User: The target is the cytoplasmic chaperone TorD from Sphingomonas, or possibly one domain of it: MPQPIPSSSHDALRRAVECVGSQAALARLLGIAQPSVWKWLSKGKPLPAEYVLTVEAETGIPKEQLRPDLYRLVTEDPVVIESKGTLR

The starting design is an 84-residue minibinder: MKDKKEKIKAKIMKLIKKDLLREFKRILSGSNPNPAYYREIYIKQFELILQSIFNDLEDDDDDDYKRLYRRIKRRLRRWLKRLL

Backbone model:
């Protein structure tokens, strides 16, 4: 059990990169430059807030894992915007 | 000098938060006939997201309100695209 204990949000970002396939693939998915993704990973940073919902949609990694500081406190109910979408 | 920039940045952030929060509340009001519970959750979420975006700019020495406003709004729009 002597694995390092990285922050769960940074670990989730690493898993997102693996899920998409590469840092370049994640950068293309987000419409940003690849060095930005590399910088987040090398600095141990979490995924920036503006991309969390996109990465959740594309990888299935829950937003609560990607940014627990932003979603854990307000995730007792799912994020629901029924009035903006079609009634389906 | 840093102290003055921090005060200006805090004032700018407060104004941007109020302006964008007002716009977000209008969007929520026009969207869902039963908004009371989800409205409060979305407002709290919006404030957390906005604060996180603003904190990412903390090392940026941009003291131009309009430029800072546009940068924050652009990032916020990416989040809103997936939410709305």
């Amino acid at each position: 059990m002597p694995q390092p204990i990285p922050s769960s949000s940074h670990d989730a970002l690493r898993r997102a990169v693996e899920c998409v396939g590469s840092q370049a693939a994640l950068a293309r998915l987000l419409g940003i430059a690849q060095p930005s993704v590399w910088k987040w990973l090398s600095k141990g940073k979490p995924l920036p807030a503006e991309y969390v919902l996109t990465v959740e949609a594309e990888t299935g990694i829950p937003k609560e894992q990607l940014r627990p500081d932003l979603y854990r406190l307000v995730t007792e109910d799912p994020v629901v915007i029924e009035s903006k979408g079609t009634l389906r | 000098m840093k102290d003055k920039k921090e005060k200006i940045k805090a004032k700018i952030m407060k104004l941007i938060k109020k302006d964008l929060l007002r716009e977000f509340k209008r969007i929520l009001s026009g969207s869902n006939p039963n908004p009371a519970y989800y409205r409060e959750i979305y407002i709290k979420q919006f404030e957390l997201i906005l604060q996180s975006i603003f904190n990412d700019l903390e090392d940026d020495d941009d003291d131009d309100y309009k430029r800072l406003y546009r940068r924050i709004k652009r990032r916020l729009r990416r989040w809103l695209k997936r939410l709305l």

How does it sit?

Advisor: Every structure and change in binding described here is computed, not measured. The binder uses helices 2 and 4. On helix 2, Q45, L48, I49 and S52 gather around the target's L70, with Q45 hydrogen-bonding to its backbone, while Y42 rests on the target's I81. On helix 4, R75 forms a salt bridge with the target's E50, and R78, W79, R82 and L83 cover the target's Y51, L53, T54 and Y71.

User: What does I27K/Y42H/D56E/R82K do to the binder?

Advisor: It is predicted to bind more weakly. H42 loses the target's I81, and K82 keeps the target's L53 but lets go of T54. E56 gains a salt bridge with the target's R67, yet stays near the like-charged E50. The pose also moves, so no single substitution can be blamed.

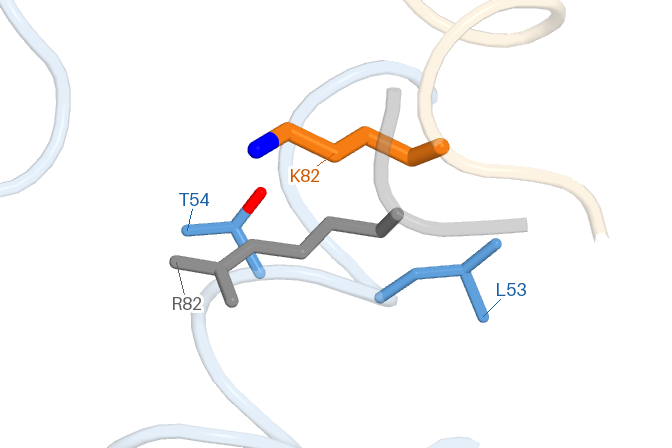
R82K by the target's L53 and T54, with the old binder laid onto the new pose, the old side chain gray, the new orange and target residues blue. Dashes in these pictures mark polar contacts in a single prediction; some don't hold up in repeat predictions, and the text doesn't count them.

User: And S31K/N32G/I41E/I49V?

Advisor: Weaker binding is predicted. The binder's I49 lies against the target's A49, L70 and Y71, whereas the shorter valine reaches only A49 in a shifted pose. Lost packing may contribute, though the other substitutions, which make no steady contact, could matter too.

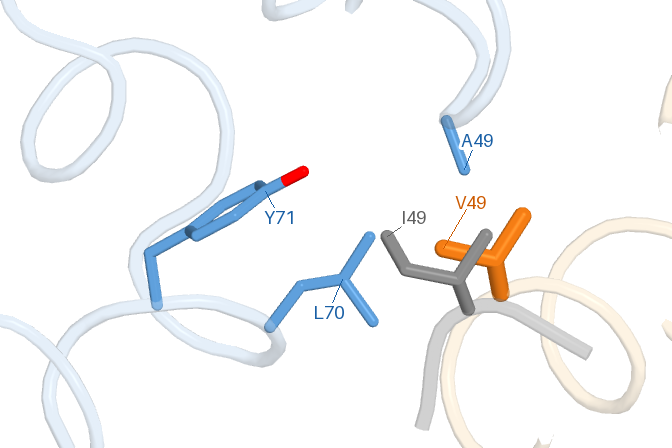
I49V with the target's A49, L70 and Y71.

User: How does Q45E/R78K fare?

Advisor: It is predicted to bind much more weakly, and no reliable pose emerges. Glutamate lacks the amide with which Q45 can donate a hydrogen bond to the target's L70 backbone, and lysine may not reproduce R78's bond to the target's Y51. Both explanations are conjecture.

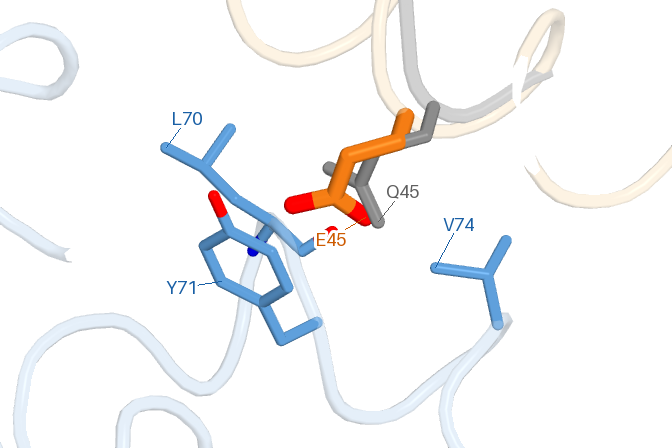
Q45E laid onto the earlier pose, near the target's L70, Y71 and V74.

User: What about Y42W/R75Y?

Advisor: The prediction is much weaker binding. Y75 still lies against the target's E50 but has no charge to pair with it. W42 leaves the target's I81 and only grazes V74. As the binder moves, its R71 picks up a salt bridge to that glutamate, apparently without making up the loss.

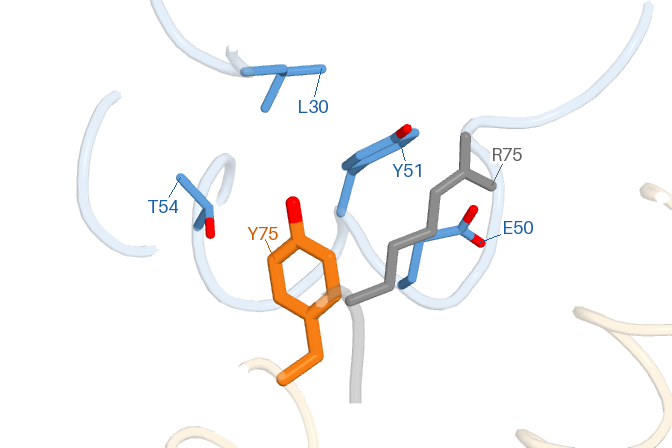
R75Y among the target's L30, E50, Y51 and T54, with the old binder laid onto the new pose.

User: Suppose the step is Y37H/Y42I/Q45K/R78N.

Advisor: That variant is predicted to bind far more weakly, with no trustworthy placement. It replaces the side chains that meet the target's I81, L70 and Y51 all at once, so the cause cannot be narrowed down.

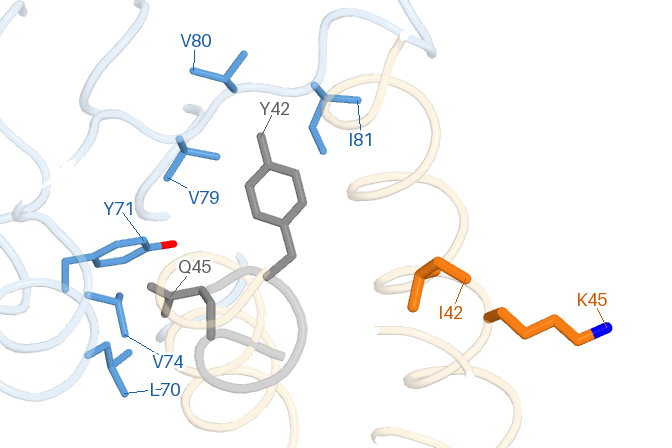
Q45K and Y42I laid onto the earlier pose, near the target's L70, Y71, V74 and I81.

User: What comes of N32S/Y38V/R78N/R82Y?

Advisor: Again, much weaker predicted binding. The short N78 only brushes the target's E50 and Y51, losing arginine's hydrogen bond. Y82 covers the target's L53 and T54 but does not hydrogen-bond to T54. Reach may matter at binder position 78, although helix 2 also loses packing as the pose changes.

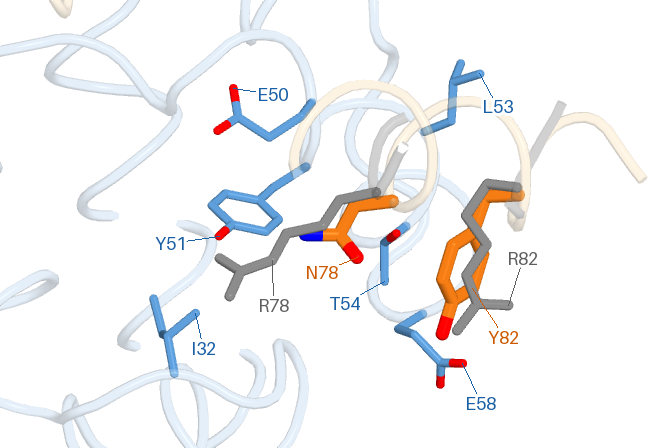
R82Y and R78N with the target's E50, Y51, L53 and T54.

User: And Y42L/Q45Y/L84S?

Advisor: It is expected to bind much more weakly, and its placement is uncertain. A tyrosine ring may be too bulky where Q45 meets the target's L70 and Y71, but the binder also gives up Y42.

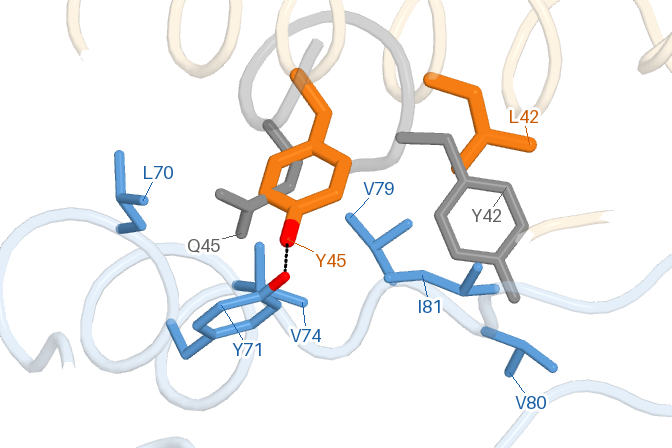
Q45Y and Y42L near the target's L70, Y71, V74 and I81.

User: What happens with R82K/L84I?

Advisor: Predicted binding weakens. K82 holds neither the target's L53 nor T54, and position 84 makes no steady contact either way. The binder repositions, bringing L15 and D19 of helix 1 onto the target while L48, I49 and R75 lose packing. Even chemically mild substitutions can apparently unsettle this pose.

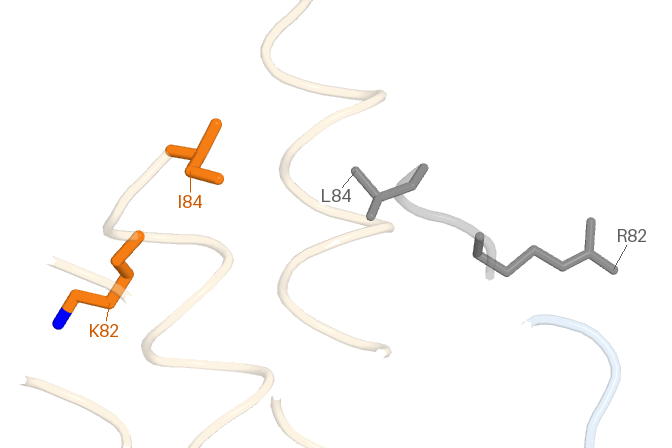
R82K and L84I, with the old binder laid onto the new pose and no target residue close enough to draw.

User: How about L28F/R75A?

Advisor: The binder is predicted to bind far more weakly. Alanine still touches the target's E50, but the salt bridge is gone, and F28 stays off the interface. Together with R75Y, this suggests the charge matters, though neither step changes it alone.

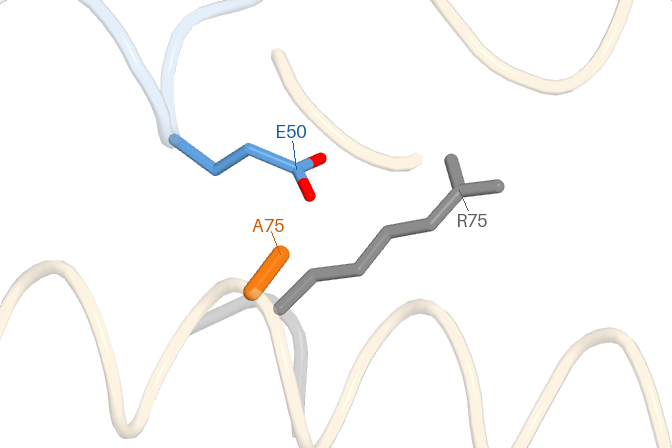
R75A beside the target's E50.

User: What does Y37M/L48V give?

Advisor: Much weaker predicted binding, without a dependable pose. The binder's L48 rests on the target's L70, while Y37 has no steady partner. Valine is shorter and less suited to helices, so it may reach L70 poorly.

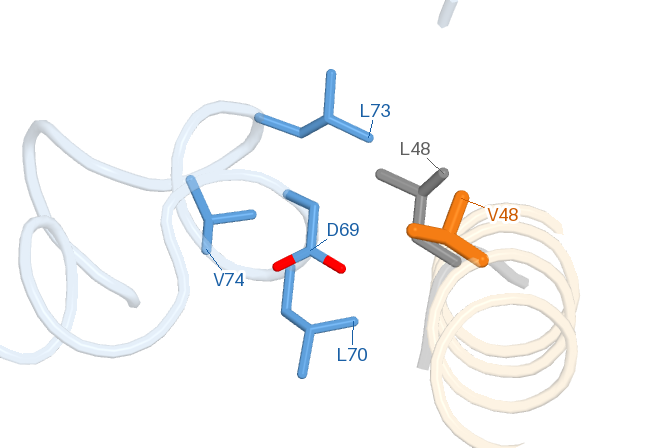
L48V near the target's D69, L70, L73 and V74.

User: And D3S/D59G/R71K?

Advisor: It is predicted to bind more weakly. None of these binder positions steadily touches the target, before or after. The pose shifts and I49 loses the target's Y71, but the contacts do not explain why.

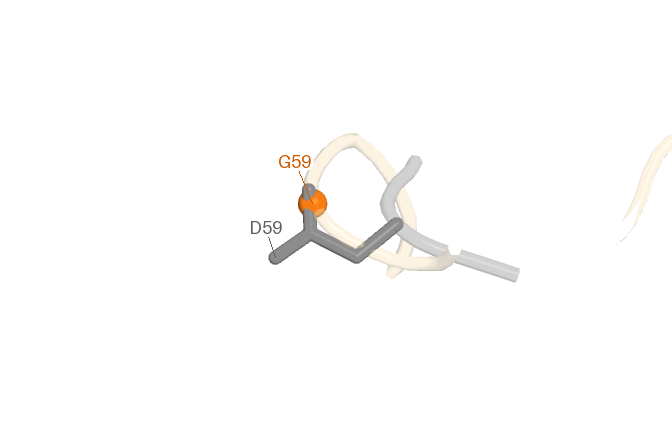
D59G, with no target residue close enough to draw.

User: Where does Q45F/I49L/D56S/R78W lead?

Advisor: To far weaker predicted binding and no credible pose. S56 removes a negative charge near the target's E50, which should be welcome, but rings at binder positions 45 and 78 cannot copy the original hydrogen bonds and may crowd the interface. The starting sequence remains the working design.

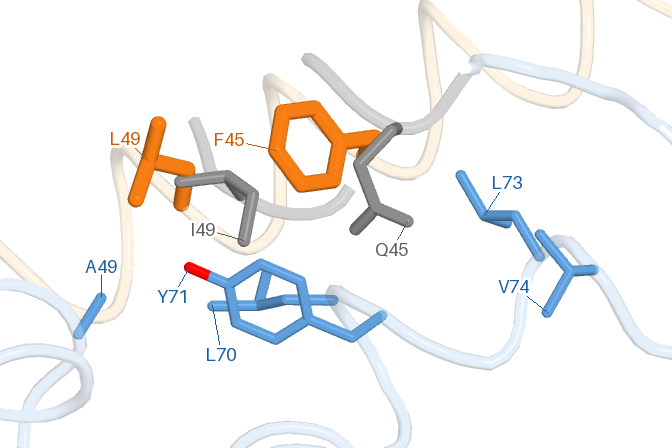
Q45F and I49L near the target's A49, L70, Y71 and V74.

User: What about K25L/I49V/R82A?

Advisor: This variant is predicted to bind more tightly and becomes the working design. A82 keeps the target's L53 but gives up T54, V49 only skims its former partners, and L25 makes no steady contact. In the adjusted pose, the binder's I41 meets the target's V80, and W79 meets E50. Smaller side chains may let the helices settle differently, but I49V also appears in a weaker variant, so it earns no separate credit.

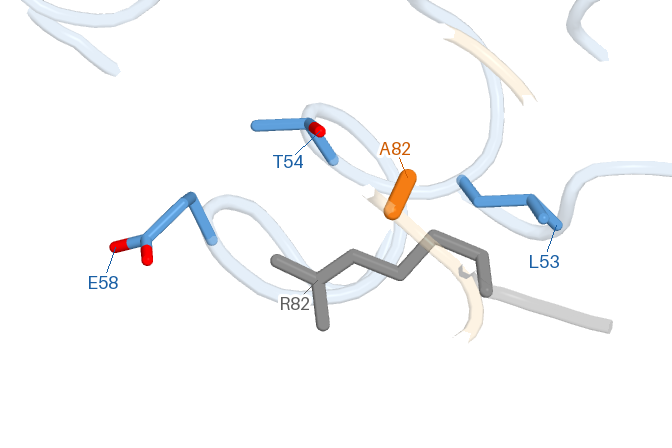
R82A with the target's L53, T54 and E58.

User: From there, what does Q45L/I53M do?

Advisor: Predicted binding tightens, and both substitutions carry forward. L45 trades the backbone hydrogen bond for packing on the target's Y71 and V74, a nonpolar patch that plausibly suits leucine. The longer M53 lies against the target's E50, which isoleucine hardly reached. With the pose shifting, the binder's V49 settles on the target's L70, and its E58 forms salt bridges with the target's K43 and K45.

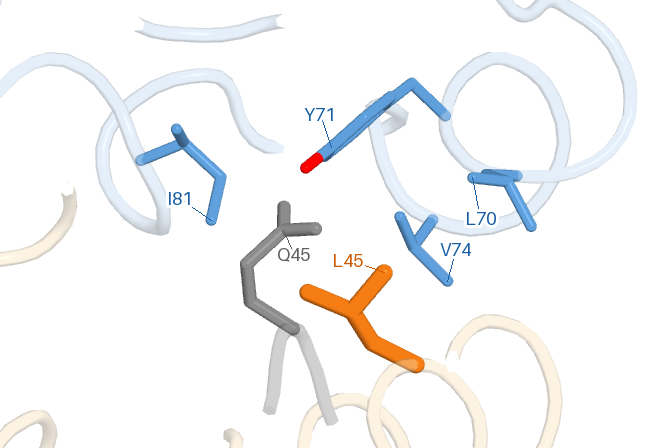
Q45L with the target's L70, Y71, V74 and I81.

User: And L45Q/I72V?

Advisor: It is predicted to bind more weakly, so the working design keeps L45. Glutamine regains its hydrogen bond to the target's L70 and touches Y71 and V74, while the binder's E58 loses the target's K43. Nonpolar packing seems worth more here than that bond, although V72, away from the interface, could contribute.

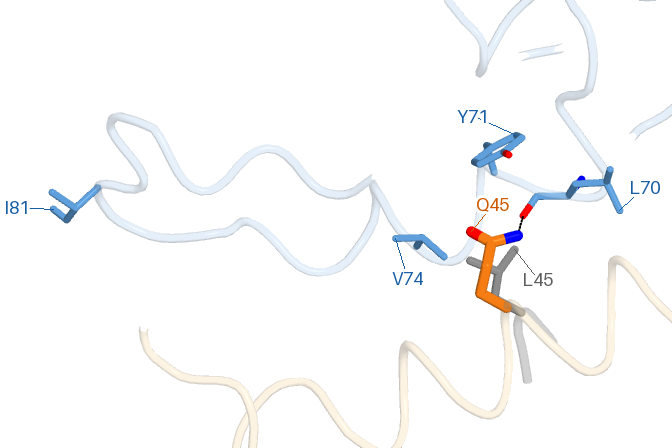
L45Q with the target's L70, Y71, V74 and I81.

User: How does E6A/I41E/L48R/D62F compare?

Advisor: Tighter binding is predicted, making this the working design. R48 keeps leucine's packing on the target's L70, extends to L73 and hydrogen-bonds to the L70 backbone. Its long stem and polar tip may explain the gain, though nothing isolates it. A6 and F62 make no steady contact, and E41 leaves the target's V74 to sit near the like-charged D77. Some contacts lapse, including the binder's S52 bond to the target's R67.

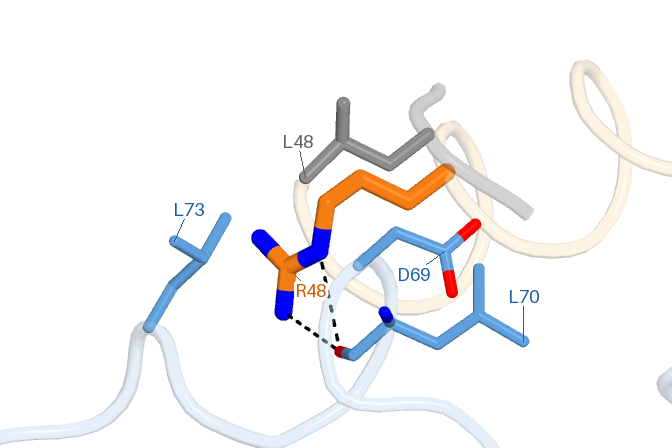
L48R with the target's D69, L70 and L73.

User: Which design is best overall?

Advisor: That one, which is predicted to bind much more tightly than the start, with a confidently modelled interface: MKDKKAKIKAKIMKLIKKDLLREFLRILSGSNPNPAYYREEYIKLFERVLQSMFNDLEDDDFDDYKRLYRRIKRRLRRWLKALL

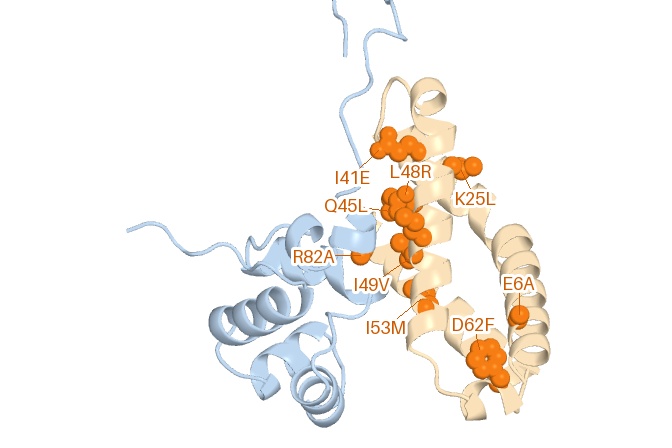
The final complex, with the target pale blue, the binder pale orange and side chains that differ from the start as orange spheres.

User: So what does this target want?

Advisor: The predictions favor covering the target's L70, Y71 and L73 from helix 2, with leucine at binder position 45, a long arginine at 48 and a compact valine at 49. Around the target's E50, they favor M53 for packing, R75 for a salt bridge and R78 reaching to Y51. The binder's W79 hydrogen-bonds to the target's Y71, while a small A82 and nonpolar L83 cover the target's L53.

They disfavor variants with charged or aromatic residues at binder position 45, valine at 48, no positive charge at 75, replacements for R78 or Y42, and lysine or tyrosine at 82. Because substitutions always come in groups, each preference remains an inference.